# Refining a nanobody against a MerR-family transcriptional regulator

Target, a bacterial DNA-binding MerR regulator (possibly one domain of it): MNMKKFSDLVGLSSYTLRYYEKIGLLKHVQRNSSGHRVYSNRDIDWINFIKRLKDTGMPLEEIQKYASLRDIGAQTRADRQALLEKHREKLKQHIQQQVEHLDALEVKIDLYKSGKVS

Starting binder, a nanobody: QVQLQESGGGLVQAGGSLRLSCAASGGISNIFHMAWFRQAPGKAREFAAGIFTGDSDTDYEDSVKGRFTISRDNAKNTMYLQMNSLKPEDTAVYYCAALVITRTGGKPYLVEEIYWGKGTQVTVSS

Predicted starting complex, target first:
């Protein structure tokens, strides 16, 4: 599929897609005989995975490290797994903190409901 | 809240030269990449040249490589596009763009916003 269709499907602008290519998050983007970029369903799955890493707060340099390891191939599978496991533990810690913040917020809301706030 | 202001567009004969400027203000410490895009009549907006604000690494679309030179003055927060050997097919509205990323604890995160200038017309007559 062309860049316009791919951009619409993944919800990223053409500038963002070119930027991802330049910083190594999109590797080996194919070109047709006219020199235009061609994207595959595998590229959709990959971008959606990057978006999950982004949305869960992975730093850019760690996303780039994962992409570089993936590009090397199957011999880096254990390294890629370890990187995701480390991220999972950070995400668990963040979720626990957000649960604690929600509990504190509920206490504050209860004060408003009871009329105990000025 | 990055604001971009282009200047330097105009009418020029084929083979001539123009220099475009894009001054950036507001939130400029978060700009990670700046670029020139162009949009010819009836066409999509297309990348022409880009520059990273950190290491000043540059990239060019093949159709402008060797004729266009992108540069940046960090002290003035201004990006330039020197356009030489202009052709009628270079006729377009040229847009300045900036890609801003979020930093937390000094580390960049892939939370990007894109800001666009209003564009400046470049017309190359044959």
């Amino acid at each position: 599929m062309n860049m316009k269709k791919f951009s619409d499907l993944v919800g990223l602008s053409s500038y963002t897609l070119r930027y991802y290519e330049k910083i190594g998050l999109l590797k080996h983007v194919q070109r047709n005989s006219s020199g235009h970029r061609v994207y595959s369903n595998r590229d959709i799955d990959w971008i959606n995975f990057i978006k999950r890493l982004k949305d869960t707060g992975m730093p850019l340099e760690e996303i780039q490290k994962y992409a570089s390891l993936r590009d090397i191939g199957a011999q880096t599978r254990a390294d890629r797994q370890a990187l995701l496991e480390k991220h999972r533990e950070k995400l668990k810690q963040h979720i626990q903190q957000q649960v604690e913040h929600l509990d504190a917020l509920e206490v504050k809301i209860d004060l408003y409901k009871s009329g105990k706030v000025s | 809240q990055v604001q971009l202001q282009e200047s330097g567009g105009g009418l020029v004969q084929a083979g001539g030269s123009l220099r475009l400027s894009c001054a950036a203000s507001g939130g400029i410490s978060n700009i990670f990449h700046m670029a020139w895009f162009r949009q010819a009549p009836g066409k999509a907006r297309e990348f022409a040249a880009g520059i990273f604000t950190g290491d000043s690494d540059t990239d060019y679309e093949d159709s402008v490589k060797g004729r266009f030179t992108i540069s940046r003055d960090n002290a003035k927060n201004t990006m330039y596009l020197q356009m030489n050997s202009l052709k009628p097919e270079d006729t377009a509205v040229y847009y300045c763009a900036a890609l801003v990323i979020t930093r937390t604890g000094g580390k960049p995160y892939l939370v990007e916003e894109i800001y666009w200038g209003k564009g400046t017309q470049v017309t190359v007559s044959s």

## The site and the starting interface

Every structure and every binding outcome described here comes from computational prediction; none has been measured in an experiment. Numbering runs sequentially along each chain, so the nanobody numbers do not follow an antibody scheme.

The site on the target combines three features. One helix presents the aromatic residues Tyr15, Tyr19 and Tyr20 alongside the basic residues Arg18 and Lys22. A loop contributes Gly57, Met58 and Pro59. Between them lies a greasy patch made by Leu25, Leu60 and Ile63, with Lys54 at its edge.

In the starting model, the binder's His33 (CDR1) hydrogen-bonds to Tyr15 through both backbone and side chain, and also covers Tyr19. Ala35, Ala97 and Leu99 lie against Tyr15, and Leu99 reaches Tyr19 too. In CDR2, Asp59 forms a salt bridge with Arg18, as does the neighboring framework residue Glu61. The rest of the work falls to CDR3: Pro108 pairs backbone to backbone with Leu60, Tyr109 covers the 57–59 loop, Leu110 fills the greasy patch, and Glu112 reaches Tyr20 and Lys54.

## Leu99Ala + Tyr109Asp

The Leu99Ala + Tyr109Asp mutant binds the target far worse, probably, so the starting design remains the reference. Leu99 packs against Tyr15 and Tyr19, and Tyr109 lies over Gly57, Met58 and Pro59. The model gives no reliable placement for either new side chain. A likely reason is lost nonpolar cover: alanine is small, and aspartate puts a charge where an aromatic ring was. The two effects cannot be separated.

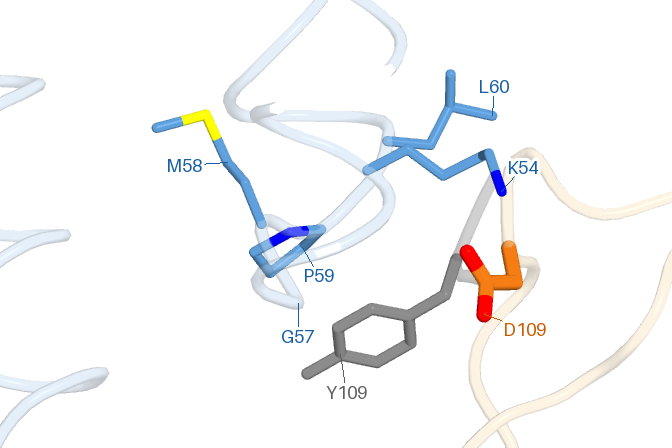
Close-up of Tyr109Asp near target residues Lys54, Gly57, Met58, Pro59 and Leu60, with the old side chain in gray, the new one in orange and the target in blue. In every panel, a dashed line is a polar contact in that particular model; the text counts only contacts that most of the models share.

## His33Ala

Owing to His33Ala, the predicted complex weakens, and the starting design stays in place. His33 hydrogen-bonds to Tyr15 and packs on both Tyr15 and Tyr19; the position of Ala33 is not predicted with confidence. Alanine's side chain can neither hydrogen-bond nor cover much of a tyrosine ring, which probably accounts for the loss. As the only replacement here, it ties the result directly to His33.

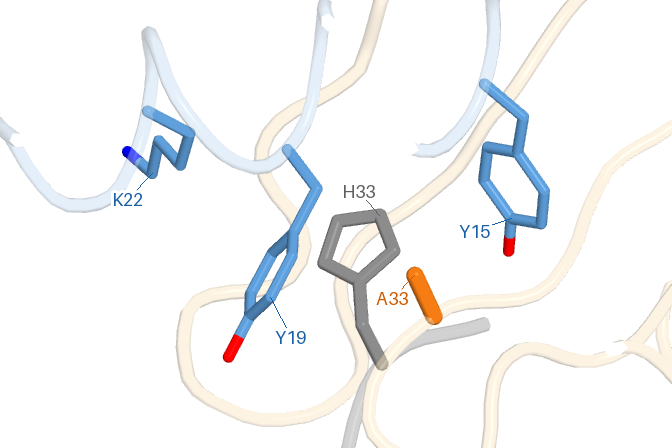
Close-up of His33Ala with target residues Tyr15, Tyr19 and Lys22.

## Ala35Val + Asp59Pro

The Ala35Val + Asp59Pro mutant shows strongly reduced predicted binding to the target, and the best design so far is still the start. Ala35 sits against Tyr15, while Asp59 pairs with Arg18 and packs on Lys22. Neither replacement has a trustworthy modelled position. Proline has no charge to offer Arg18, a plausible cause of the drop, but the added bulk of valine may matter as well.

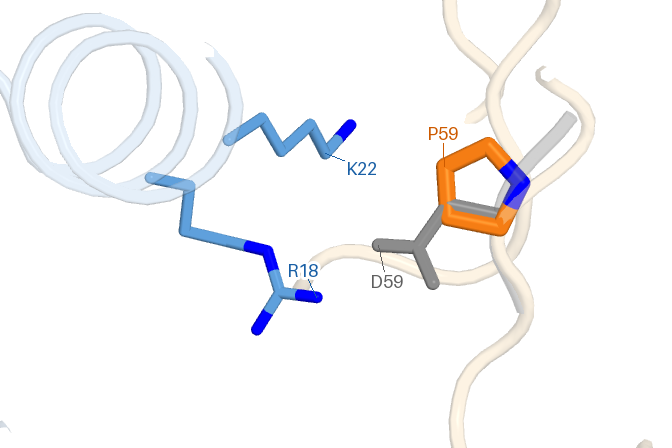
Close-up of Asp59Pro with target residues Arg18 and Lys22, the variant laid onto the earlier design's pose.

## Pro108Ala + Leu110Asp

Predicted affinity of the binder for the target following Pro108Ala + Leu110Asp, with the starting design as reference, decreases greatly. The start is kept. Pro108 packs on Leu60 and pairs with its backbone; Leu110 touches Tyr20, Leu25, Lys54, Leu60 and Ile63. The new contacts cannot be read with confidence. Placing a charged aspartate among so many nonpolar neighbors is the likelier problem, although this pair alone cannot prove it.

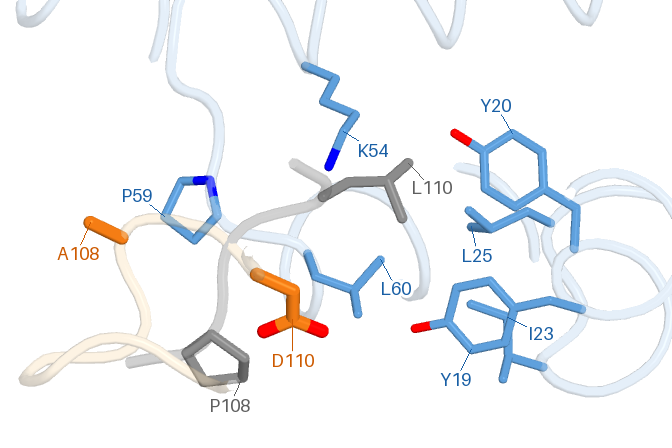
Close-up of Leu110Asp and Pro108Ala with target residues Tyr19, Tyr20, Ile23, Leu25, Lys54, Pro59 and Leu60.

## Leu110Met

Predicted binding of the target by this binder after Leu110Met deteriorates, and the start remains the best design so far. This is a milder replacement at the same greasy patch, since methionine is also nonpolar. Its contacts are not confidently modelled. Methionine is longer and more flexible than leucine, so the patch may favor leucine's compact, branched shape as well as its greasiness.

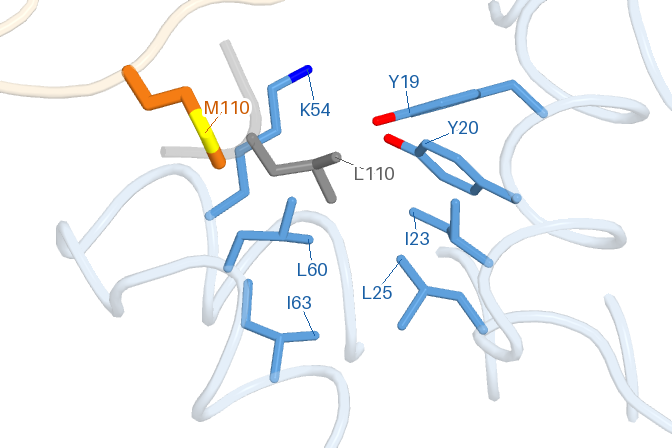
Close-up of Leu110Met with target residues Tyr19, Tyr20, Ile23, Leu25, Lys54, Leu60 and Ile63, the variant laid onto the earlier design's pose.

## Glu112Asp

The Glu112Asp mutant, set against the starting design, is predicted to be a stronger binder of the target, and it becomes the best design so far. Both acids hydrogen-bond to Tyr20 and form a salt bridge with Lys54. Aspartate gives up the packing on Thr16 and Tyr20, and nearby Leu110 loses touch with Leu25 and Ile63, while the binder's Lys107 now packs on Pro59. The shorter acid may simply suit this spot better while keeping the charge, though the contact changes do not clearly account for the gain.

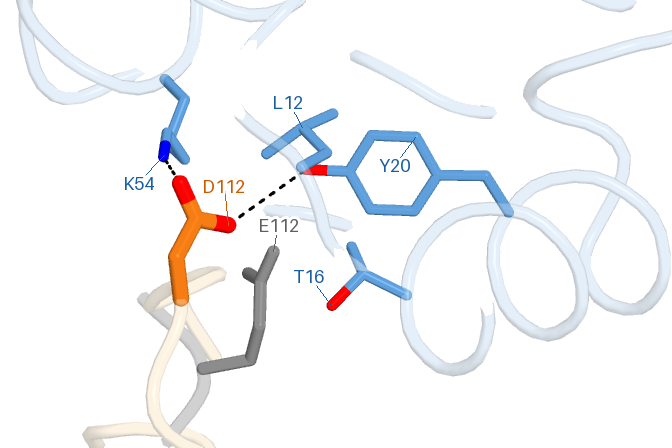
Close-up of Glu112Asp with target residues Leu12, Thr16, Tyr20 and Lys54.

## Ala97Trp + Leu99Tyr

The Ala97Trp + Leu99Tyr mutant binds the target far worse, probably, than the Asp112 design, which is retained. Ala97 and Leu99 both lie against Tyr15, and Leu99 also meets Tyr19. No dependable pose emerges for the larger side chains. Trading alanine for tryptophan adds a great deal of bulk at a close contact, so crowding is a reasonable suspicion, but the pair hides which replacement does the harm.

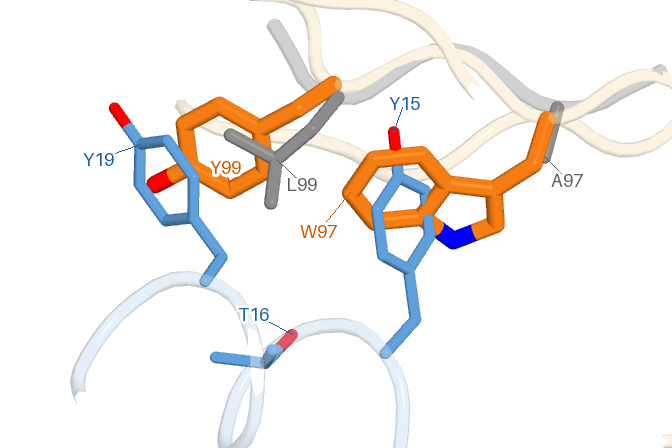
Close-up of Leu99Tyr and Ala97Trp with target residues Tyr15, Thr16 and Tyr19.

## Thr104Arg + Pro108Tyr

Owing to Thr104Arg + Pro108Tyr, the predicted complex strengthens greatly, and this mutant is the new best design so far. The contacts do not explain why. Residue 104 has no lasting contact with the target before or after, and residue 108 keeps the same backbone pairing with Leu60, with no side-chain packing recorded for the tyrosine. The credit belongs to the pair, not to either member.

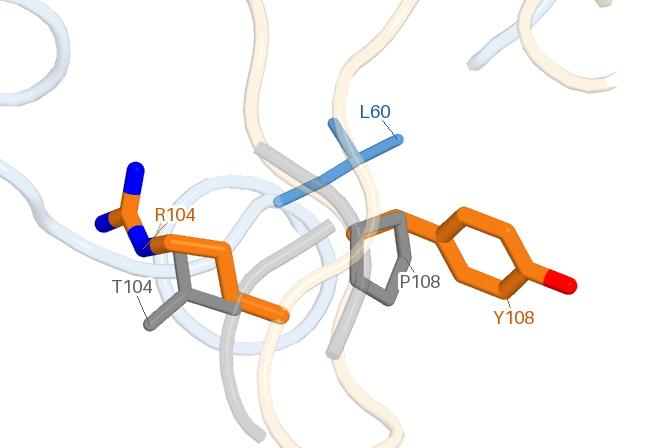
Close-up of Pro108Tyr and Thr104Arg near target residue Leu60.

## Leu99Phe + Asp112Glu

The Leu99Phe + Asp112Glu mutant shows reduced predicted binding to the target, so the Arg104, Tyr108 design carries on. Phe99 still packs on Tyr15 but no longer on Tyr19. Glu112 keeps its links to Tyr20 and Lys54, exchanging packing on Leu12 and Lys54 for packing on Thr16. Elsewhere, His33 loses its hydrogen bonds to Tyr15 and its contact with Tyr19, while Phe52 and Asp55 pick up new contacts. A larger ring at 99 may disturb the neighboring His33, but the longer acid changes at the same time.

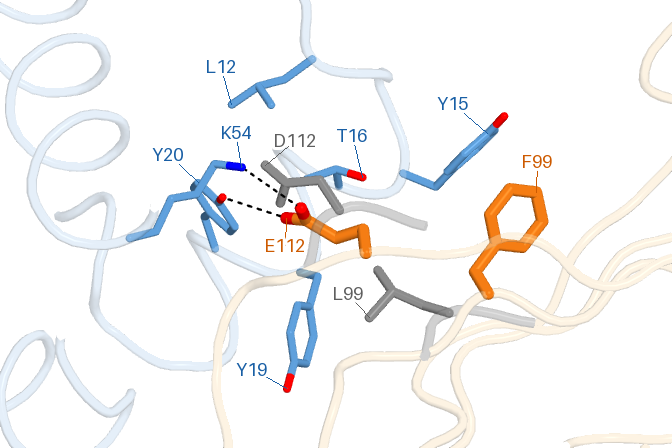
Close-up of Asp112Glu and Leu99Phe with target residues Leu12, Tyr15, Thr16, Tyr19, Tyr20 and Lys54.

## Phe32Arg + Tyr108Val

Predicted affinity of the binder for the target following Phe32Arg + Tyr108Val, with the best design so far as reference, increases, and this mutant takes over as the reference. Arg32 packs on Tyr19 just as Phe32 does. Val108 preserves the backbone pairing with Leu60 and adds side-chain packing on it. A compact nonpolar residue beside a leucine is a sensible source of some of the gain, but Arg32 may contribute too.

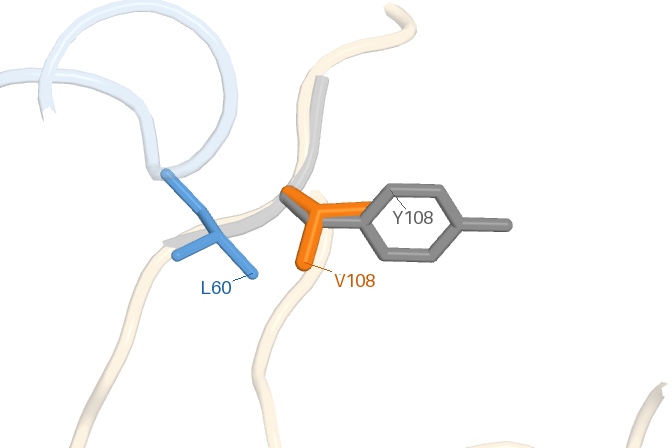
Close-up of Tyr108Val with target residue Leu60.

## Ala35Leu + Asp57Glu

Predicted binding of the target by this binder after Ala35Leu + Asp57Glu deteriorates sharply, and the Arg32, Val108 design is kept. The replaced positions seem to hold on: Leu35 packs on Tyr15, and Glu57 retains the salt bridge with Lys22, which Asp55 now joins. The damage appears next door, where His33 loses all its contacts with Tyr15. The extra bulk of leucine could be displacing it, although the glutamate cannot be cleared.

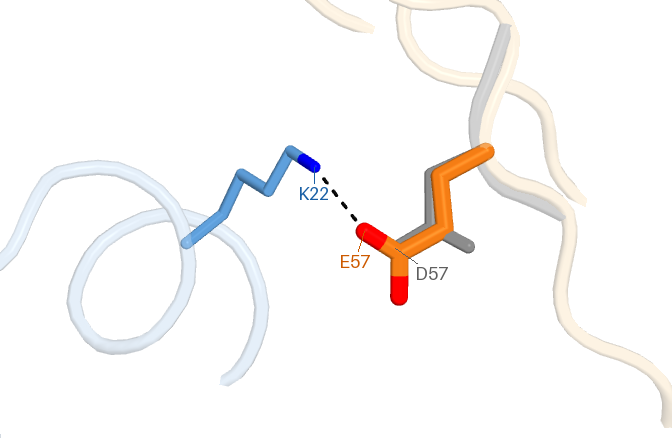
Close-up of Asp57Glu with target residue Lys22, the old binder laid onto the new pose.

## Leu110Asp

The Leu110Asp mutant, set against the best design so far, is predicted to be a far weaker binder of the target; the reference does not change. Here the replacement is tested without a partner. Asp110 gains a salt bridge with Lys54 but gives up Tyr20 and Leu60, and the binder's Asp112 loses its hydrogen bond to Tyr20. One new charge pair apparently does not repay the loss of nonpolar packing.

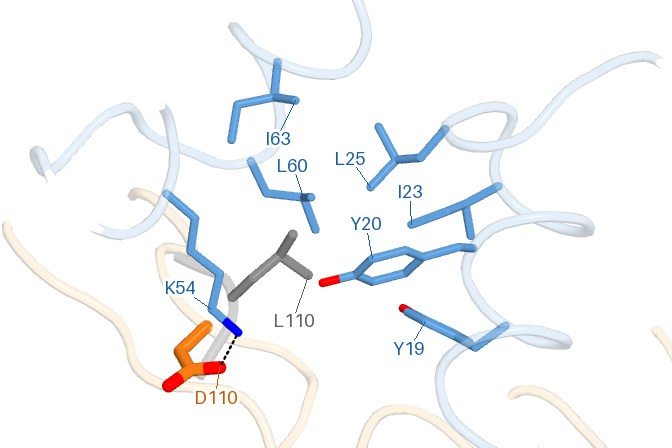
Close-up of Leu110Asp with target residues Tyr19, Tyr20, Ile23, Leu25, Lys54, Leu60 and Ile63.

## Thr58Val + Leu110Thr

The Thr58Val + Leu110Thr mutant binds the target worse, probably, and the best design so far holds its place. Residue 58 has only a marginal contact with Lys22 in either form. Thr110 still packs on Lys54 and Leu60 but loses Tyr20. Threonine is smaller and more polar than leucine, which probably makes it a poorer filler for this patch, though the pair leaves a little doubt.

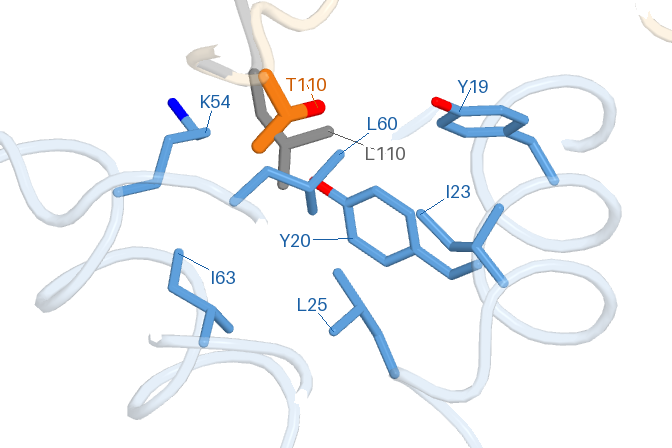
Close-up of Leu110Thr with target residues Tyr19, Tyr20, Ile23, Leu25, Lys54, Leu60 and Ile63.

## Asp57Tyr + Asp59Gly

Owing to Asp57Tyr + Asp59Gly, the predicted complex weakens severely, so the reference stands. Asp57 pairs with Lys22 and Asp59 with Arg18. The new residues have no confident placement, but neither can carry the negative charge that those salt bridges need. Losing two acids opposite two basic residues is the probable cause, with the share of each left open.

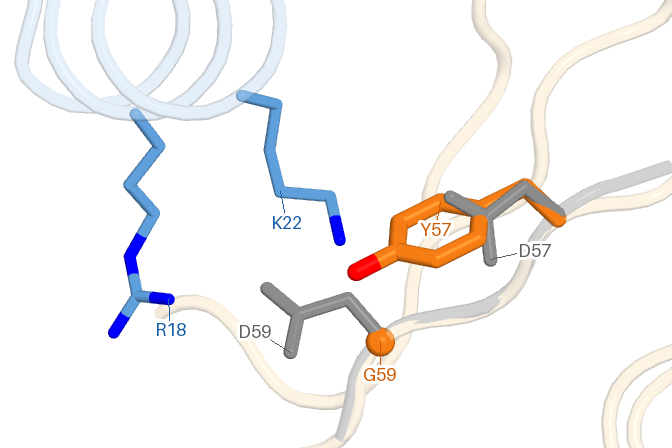
Close-up of Asp57Tyr and Asp59Gly with target residues Arg18 and Lys22, the variant laid onto the earlier design's pose.

## Met34Val

The Met34Val mutant shows essentially unchanged predicted binding to the target, and the best design so far is left as it is. The backbone of Met34 hydrogen-bonds to Tyr15; Val34 has only a faint contact there. That hydrogen bond therefore looks dispensable in the model, perhaps because other binder residues already hold Tyr15.

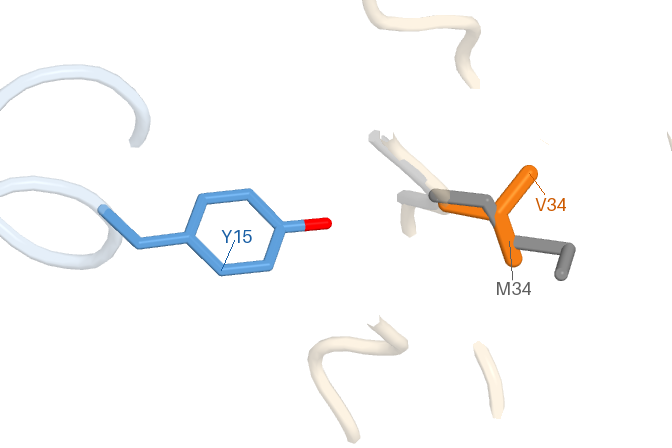
Close-up of Met34Val with target residue Tyr15.

## Asp59Pro

Predicted affinity of the binder for the target following Asp59Pro, with the best design so far as reference, decreases greatly, and the reference is retained. Now alone, the replacement removes the salt bridge with Arg18 and leaves residue 59 without a lasting contact. Phe47 and Leu99 gain contacts with Tyr15 while Ala97 loses its own. These gains evidently do not make up for the missing charge.

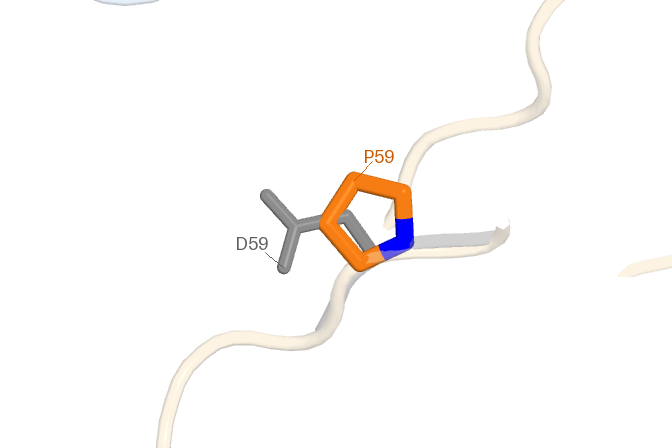
Close-up of Asp59Pro, the old binder laid onto the new pose, with no target residue close enough to be drawn.

## The final design

The overall best is the Phe32Arg + Tyr108Val mutant, which also carries Arg104 and Asp112. It is predicted to bind far better than the start, through a confidently modelled interface.

Final binder: QVQLQESGGGLVQAGGSLRLSCAASGGISNIRHMAWFRQAPGKAREFAAGIFTGDSDTDYEDSVKGRFTISRDNAKNTMYLQMNSLKPEDTAVYYCAALVITRRGGKVYLVDEIYWGKGTQVTVSS

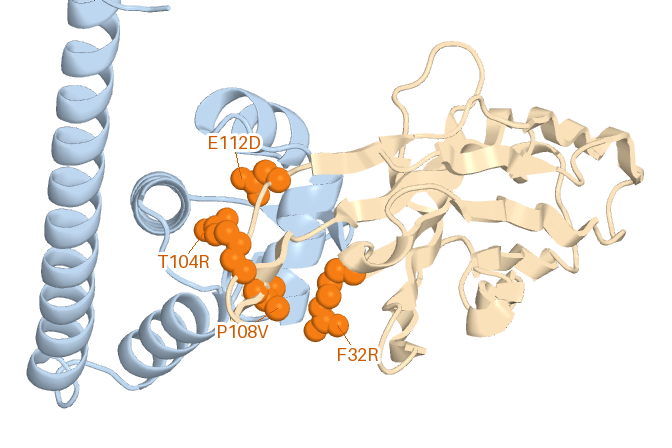
The whole final complex, with the target in pale blue, the binder in pale orange and the side chains that differ from the start as orange spheres.

## What this target wants from a binder

The predictions favor a nonpolar, leucine-shaped side chain at 110, against Tyr20 and Leu60. Methionine and aspartate each lose ground there on their own, and threonine does so alongside a second replacement. They also favor an acid at 59 to meet Arg18: proline alone is very costly. An acid at 57, facing Lys22, looks sensible but is tested only in pairs.

At 112, an acid serves Tyr20 and Lys54, with aspartate preferred to glutamate when tested alone. His33 deserves protection because it holds Tyr15 and Tyr19. Around it, small residues at 35 and 97 and leucine at 99 appear best left alone, since every replacement tried there fares worse, though always with a partner. Position 34 is more forgiving, at least toward valine.

At 108, backbone pairing with Leu60 persists through proline, tyrosine and valine, and valine adds packing; its separate value, like that of Arg32 and Arg104, remains unresolved. Tyr109 covers the 57–59 loop, and aspartate there is a doubtful choice. Above all, the predictions advise against placing charge in the greasy patch, removing acids that face Arg18 and Lys22, or adding bulk beside Tyr15.